# A helical minibinder against a Uma2 family endonuclease

The starting design was a 63-residue minibinder that laid its first helix across a Uma2 family endonuclease from Bacillota, with its second helix touching one edge of the site. None of these binders was made or assayed, so every structure and every effect on binding is a prediction.

Target, possibly one domain of the full protein: MLSPDSSKRYTYADYLSWESEDKWELIEGVPYCMTPPPSTRHQQLVRELLIEFGSFLRNKKCQVFIAPFDVCLPDQKNEKQDEVTTVVQPDLVVICDPNKINQKGCFGTPDLIVEVISPSTASQDYIRKMELYEKHGVKEYWIVQPTDEIVMVFKLMSGSFGKPDIYDKQSIIKVSMIDNLEINLENVFIDNV

Starting binder: MTERQEQELEIYLLFMTFTFREFQKAILESGFKDLKKIKKEYKYFKRAFKEFKDNFIKYVLLQ

Here is the predicted structure of the unmutated complex.
Amino acid sequence: MLSPDSSKRYTYADYLSWESEDKWELIEGVPYCMTPPPSTRHQQLVRELLIEFGSFLRNKKCQVFIAPFDVCLPDQKNEKQDEVTTVVQPDLVVICDPNKINQKGCFGTPDLIVEVISPSTASQDYIRKMELYEKHGVKEYWIVQPTDEIVMVFKLMSGSFGKPDIYDKQSIIKVSMIDNLEINLENVFIDNV
Amino acid sequence: MTERQEQELEIYLLFMTFTFREFQKAILESGFKDLKKIKKEYKYFKRAFKEFKDNFIKYVLLQ
């Protein structure tokens, strides 16, 4: 199949068979195209976040990954990975359960997800993702706005996200699900090239 | 207004301000000369503004 048809419902097995130049995600069987390619600024921000998380997490239980990296979110405990209907590629993900990591990526809910937004993406897509990550039990969901240098943080409390915390470049974020990890956003929001 | 509606408005607002800033940059960086980029960024801003406006009216002004 050259590219998926939005009127059809797909699984991860279908997703793996696609031969498209475009990158895709699946959300509850529905394909969403991930275009355009990331900008230099997007790459800089993901790089600096990776350094902040990665340097702290070295030799620790939790691991950090960056896109491209498949995250399969099963709806049921006994669901096989090939049957999963939700596959996302977050810009950065932290996974604290090593049993969820395999040769294809992540199978199961990661603990923390970061996404850096682009102007071409609709805000409704990020509302959909907020609801998806809440449903699957993601503990922290970060939305990074690269131009005004803002990080919006949703934290899972008793099964739902609360009011988001908003941080600017001058802020230090205490990563609540990782003991003693603080992210100084001045280290993330470095000068643009 | 429900907590969910408030969360949605925060995201709509984030995108509206972001896309406006990218549109503004497109104008200022080229001195109004890169009309292809300016029109593209305007399209993104227009969509984000409409999404915020429609839901702000529904959730806040019509309450």

Residues numbered up to 63 here are the binder's, and those above 100 are the target's. Near the beginning of helix 1, R4 formed salt bridges with E131 and E134, and Q7 hydrogen-bonded to the backbone of F161 and G162. In the middle, I11, L14 and F15 covered a hydrophobic patch that included I117, Y126, I127, I143, M152 and F154. Farther along, F18 lay between the target loops carrying P119 and T147, and R21 paired with D148. From helix 2, Y44, R47 and E51 met the stretch from P119 to S123.

Each variant was made from the parent, meaning the best design up to that point.

## The loops around position 18 and the flanks of the site

F18L, in helix 1, gave a large predicted loss. The phenylalanine had touched I117, S118 and P119 on one side and Q145, P146 and T147 on the other. With leucine, the binder could not be placed reliably. A branched aliphatic side chain may suit this partly polar space poorly, offering neither a ring's broad face nor hydrogen bonds.

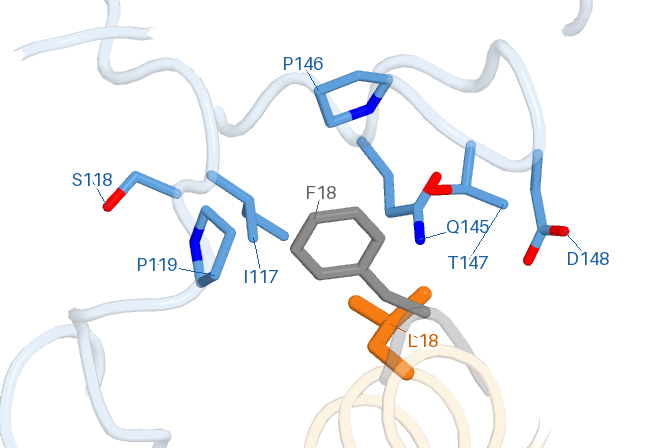
F18L among target I117 to P119 and Q145 to D148, with the old side chain gray, the new one orange and target residues blue. These views use one predicted model apiece and draw its polar contacts as dashes; the text counts only contacts that most of the models share.

Together, E3K, I11M and E51R were predicted to weaken binding greatly. In the parent, E3 had grazed the F161 loop, I11 had nestled among Y126, I127, M130, I143 and F154, and E51 had hydrogen-bonded to S123. No dependable binding arrangement emerged, and this variant could not show which mutation was responsible.

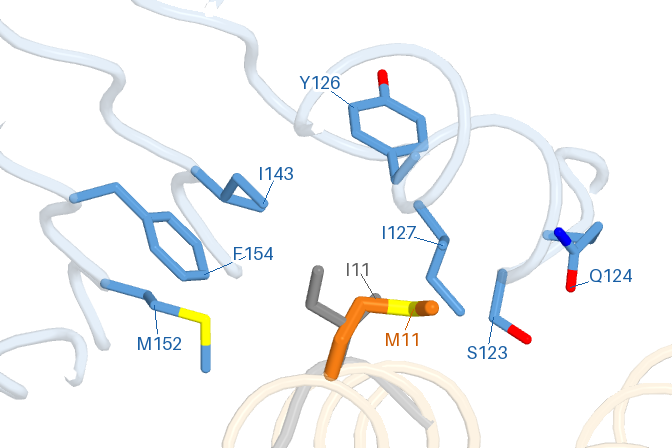
I11M, with the variant overlaid on the parent's pose, near target Y126, I127, I143 and F154.

The combination of E3S, E10F and E51Q left predicted binding about the same. S3 remained peripheral, Q51 kept the hydrogen bond to S123, and F10 reached M152 and K163 as well as the original partner, P164. Elsewhere, the R4 salt bridge to E131 and the Y12 hydrogen bond to Q124 disappeared, perhaps offsetting the added packing.

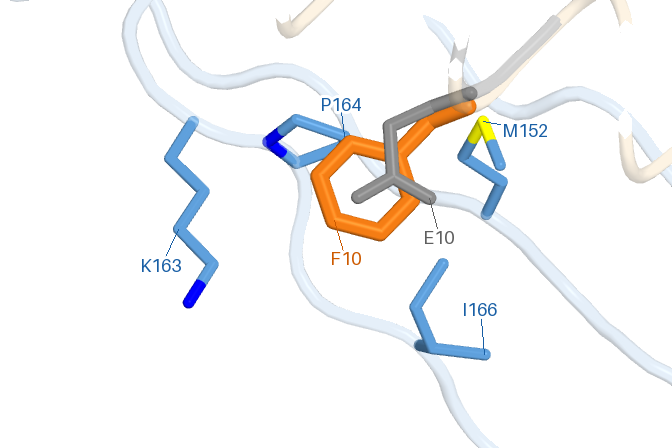
E10F beside target M152, K163, P164 and I166.

A variant carrying F18Y, T19F and R21H produced a predicted loss. Y18 no longer touched S118 or P119, while F19 rested on P119 as threonine had. H21 hydrogen-bonded to D148 but gave up the arginine's salt bridge and its contact with T147. Helix 2 also lost its hold on S120. Any of these changes could have contributed.

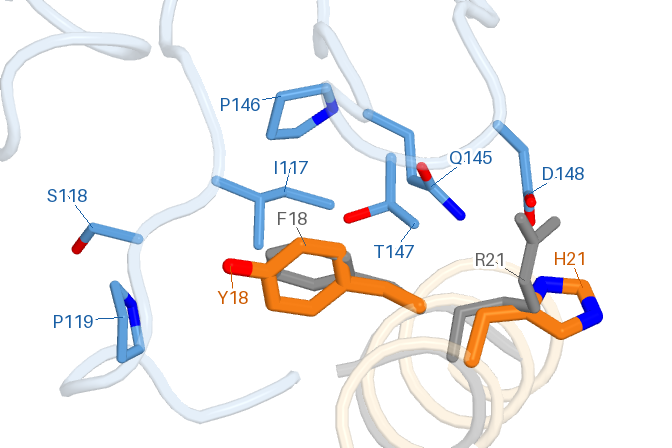
F18Y and R21H with the target segments I117 to P119 and Q145 to D148.

E3H made no appreciable difference to predicted binding. The glutamate had only brushed F161, G162 and K163, and the histidine found no lasting partner, as might be expected at the very tip of the helix. A new salt bridge between E10 and K163 brought no evident benefit.

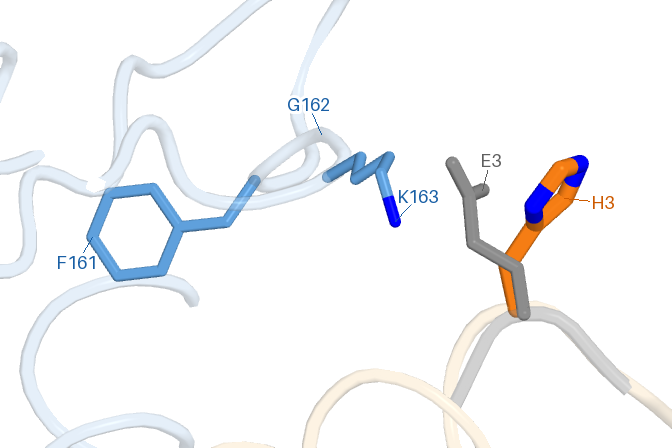
E3H near target F161, G162 and K163.

On its own, E51R was predicted to be neutral. This helix 2 position traded its hydrogen bond with S123 for a hydrogen bond and packing with Q124, while Y12 lost its own bond to Q124. Because the charge reversal was tolerated alone, it was unlikely to be the sole cause of the earlier loss with E3K and I11M.

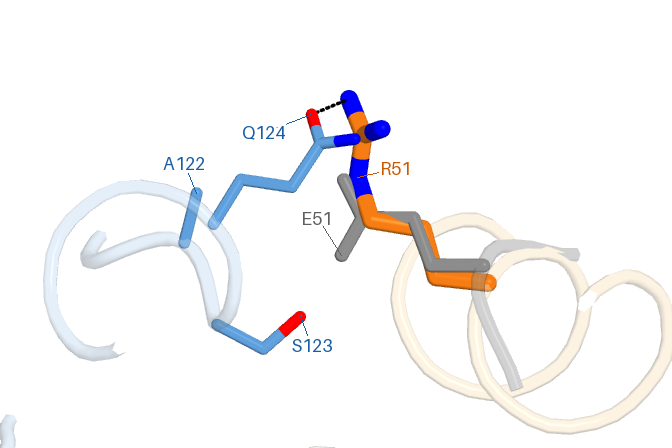
E51R next to target A122, S123 and Q124.

## The middle of helix 1

I11L led to a large predicted loss. Leucine retained I127, M130, I143 and F154 and added M152, but it left Y126, and neighboring L14 came away from I143. These shifts seem modest for so large an effect. Since the isomers differ only in where they branch, the pocket probably selected for shape as well as hydrophobicity.

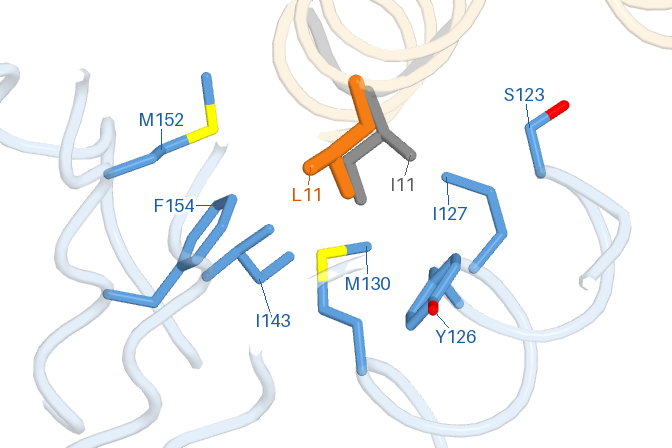
I11L among target Y126, I127, M130, I143, M152 and F154.

With F18Q, predicted binding held steady. Glutamine still lay against I117, S118, P119 and Q145, and although it gave up P146 and T147, it hydrogen-bonded to the backbone of I117. The backbone of L14 also gained a bond to Q145. Polar bonding may have compensated for the missing ring in a way that leucine could not.

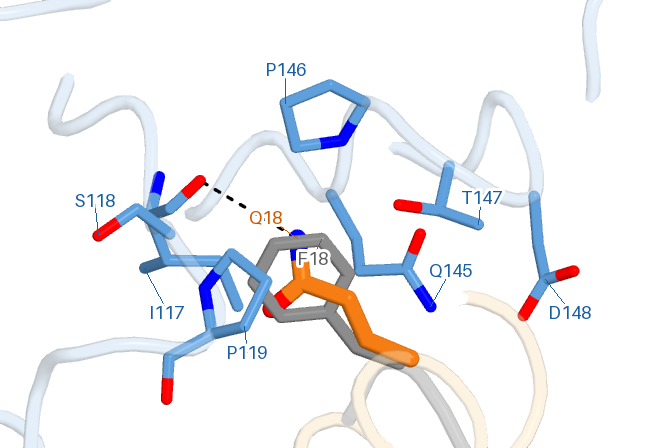
F18Q with target I117, S118, P119 and Q145 to D148.

Introducing Y12P, L14F and R21K together was predicted to weaken binding sharply, and the complex could not be modelled with confidence. Y12 had contacted S123, Q124 and I127, L14 had sat against I117 and the target's strands, and R21 had paired with D148. A mid-helix proline could distort the backbone, and phenylalanine could crowd the leucine's site, but neither was tested alone. The starting design remained the parent.

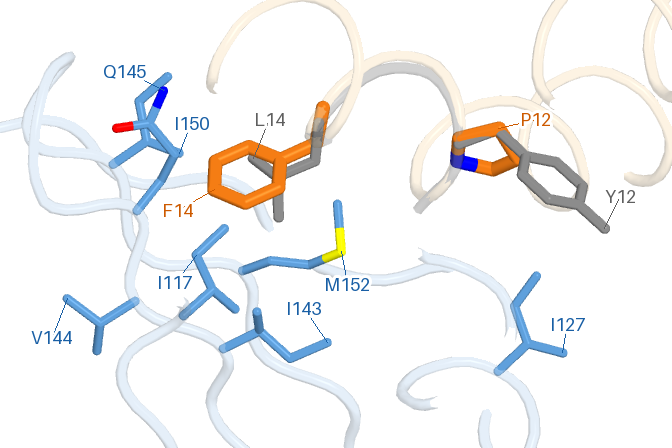
L14F and Y12P, with the variant overlaid on the parent's pose, near target I117, I127, I143, I150 and M152.

Y12H brought a predicted gain and was carried forward. Like tyrosine, histidine leaned on S123 and I127, but its hydrogen bond went to S123 instead of Q124. Farther along the helix, T17 gained hydrogen bonds to Q145 and D148, although some contacts with P119 and S120 were lost. The smaller ring may have let the helix settle more favorably.

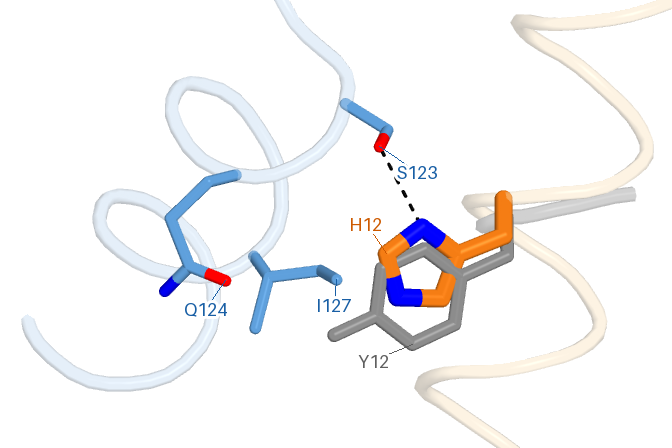
Y12H beside target S123, Q124 and I127.

## The start of helix 1 and the F161 loop

In the new parent, E3Q had essentially no predicted effect. Glutamine kept the contact that E3 now made with G162 and added a hydrogen bond to the backbone of F161. At the rim of an interface, such a bond may do little more than replace one with water.

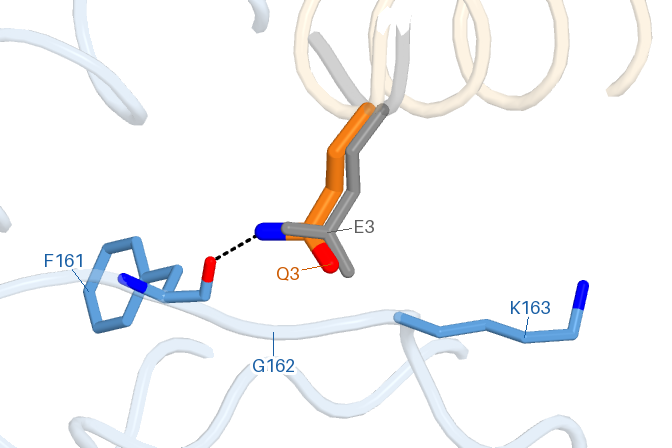
E3Q alongside target F161, G162 and K163.

Q7D caused a large predicted loss. Glutamine had lain against M130 and F154 while hydrogen-bonding to the backbone of F161 and G162, and aspartate kept only the F154 contact. Being shorter and lacking an amide donor, it probably could not satisfy that backbone, and it placed a charge beside hydrophobic residues.

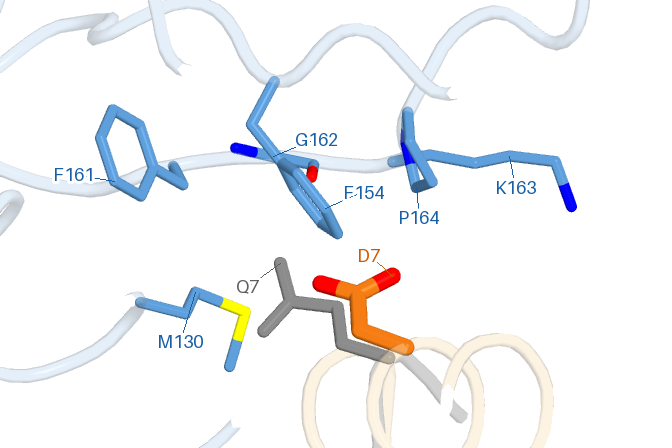
Q7D with target M130, F154 and F161 to P164.

Predicted binding was about level after E3D. The shorter acid lost touch with G162, while E6 gained a salt bridge to K163. Along with the histidine and glutamine variants, this suggested that position 3 contributed little, and the parent kept its glutamate.

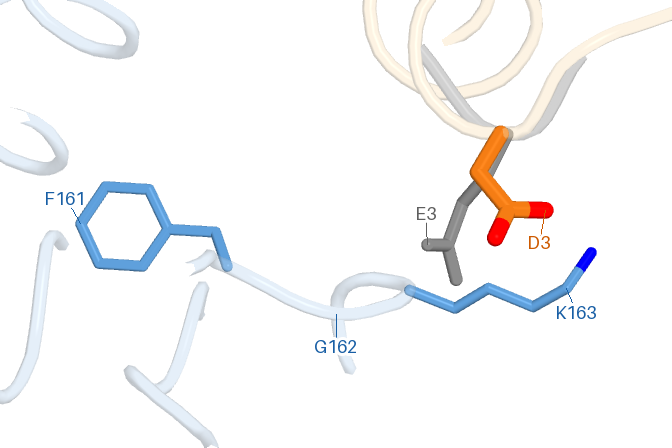
E3D near target F161, G162 and K163.

## The P119 loop and the adjoining patch

T19N was predicted to strengthen binding, and it joined Y12H in the parent. Threonine had by then no consistent target contact, whereas asparagine hydrogen-bonded to the backbone of P119. Y44 returned to P119, R47 regained its bond to the S120 backbone and E22 bonded to T147, although T17 lost its bonds to Q145 and D148. The amide may have helped seat both helices against the P119 loop.

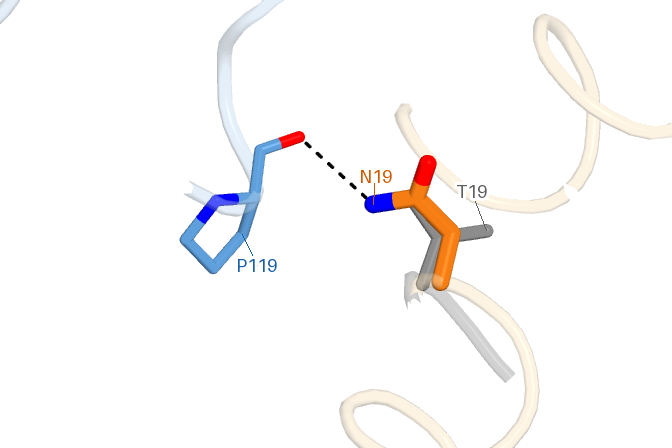
T19N beside target P119.

The joint mutations E10P, F15V and F18N yielded a predicted gain, and all were kept. P10 gave up the glutamate's contact with P164 and only skimmed M152. V15 retained I117, S123 and Y126 but no longer reached T121 or A122. N18 covered less of the target than phenylalanine had, touching I117, Q145 and T147, but added a hydrogen bond to T147.

Nearby, I11 exchanged M130 for M152, and the backbone of L14 bonded to Q145. Smaller side chains may have allowed a closer approach of the helix, although no single mutation could be given the credit.

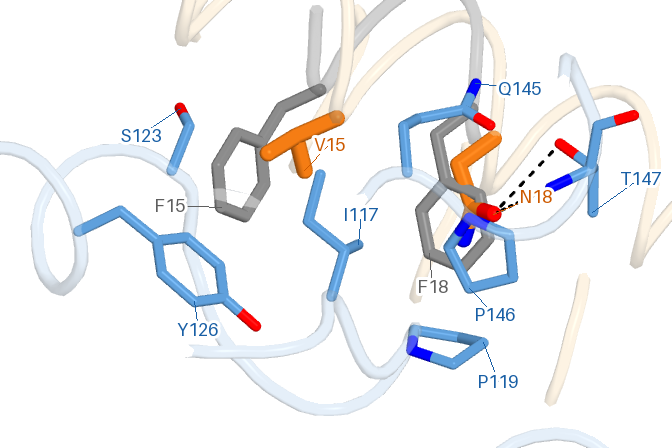
F18N and F15V among target I117, P119, S123, Y126, Q145 and T147.

## The two ends of the helix 1 interface

Reversing a charge with R4E resulted in a predicted loss. Arginine had rested on M130 and formed a salt bridge with E134. Glutamate did neither and sat close to E131, so this acidic face of the target helix probably repelled it.

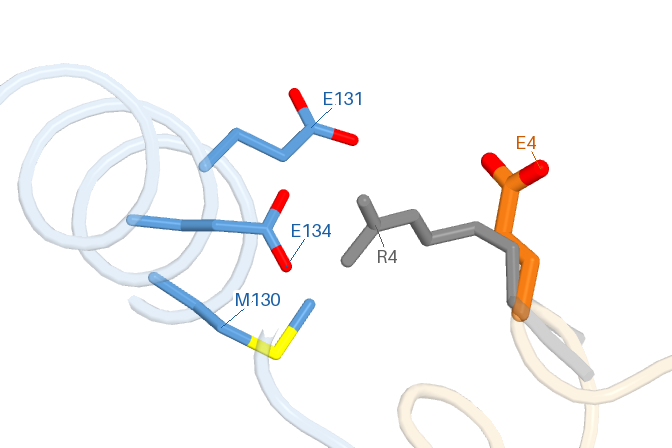
R4E facing target M130, E131 and E134.

N18E was predicted to weaken binding. Glutamate kept the asparagine's packing partners, added P146 and hydrogen-bonded to the T147 backbone, so its own contacts did not explain the result. T17, however, lost a hydrogen bond to D148, and a negative charge near that aspartate may have been unfavorable.

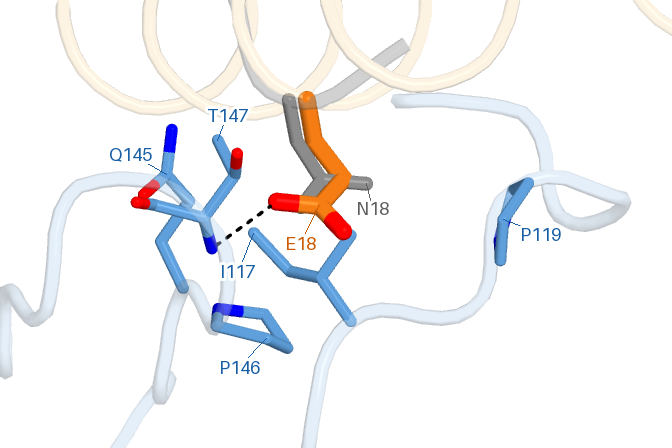
N18E with target I117, P119, Q145, P146 and T147.

K25E scarcely altered predicted binding and was not kept. Lysine had made only glancing contact with N192, and glutamate had no stable partner. The position apparently lay too far out for its charge to matter.

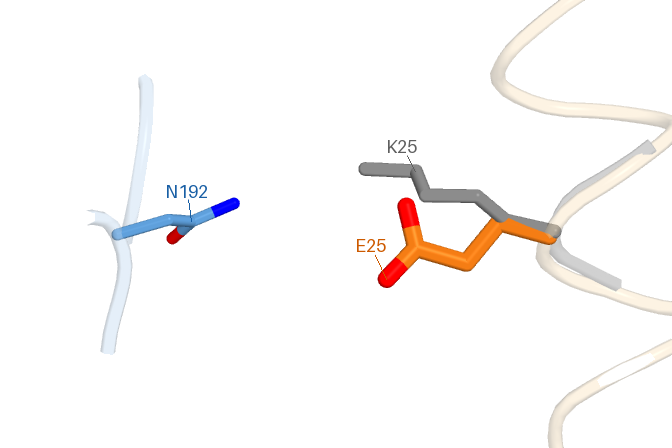
K25E near target N192.

## What the target wants from a binder

The best design carried E10P, Y12H, F15V, F18N and T19N. It showed a large predicted gain over the start, with a confidently modelled interface.

Final binder: MTERQEQELPIHLLVMTNNFREFQKAILESGFKDLKKIKKEYKYFKRAFKEFKDNFIKYVLLQ

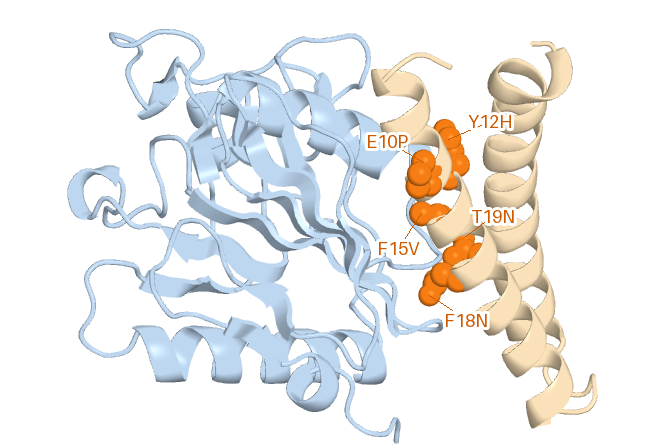
The whole final complex, with the target pale blue, the binder pale orange and side chains that differ from the start as orange spheres.

The predictions favored a helix with a hydrophobic center and polar anchors on either side. Isoleucine at 11 fitted the pocket around I127, I143 and F154, with L14 and V15 covering the adjoining patch. Toward one end, glutamine at 7 bonded to the F161 loop backbone and arginine at 4 paired with E134. Histidine at 12 engaged S123, and asparagine at 19 reached the P119 backbone. Position 18 accepted phenylalanine or a neutral amide, with asparagine favored in company with P10 and V15. R21 kept its pairing with D148, although it was never varied alone.

Positions 3, 25 and 51 tolerated the single mutations tried. The predictions argued against leucine at 11 or 18, against combining Y12P, L14F and R21K, and against acidic side chains at 4, 7 or 18.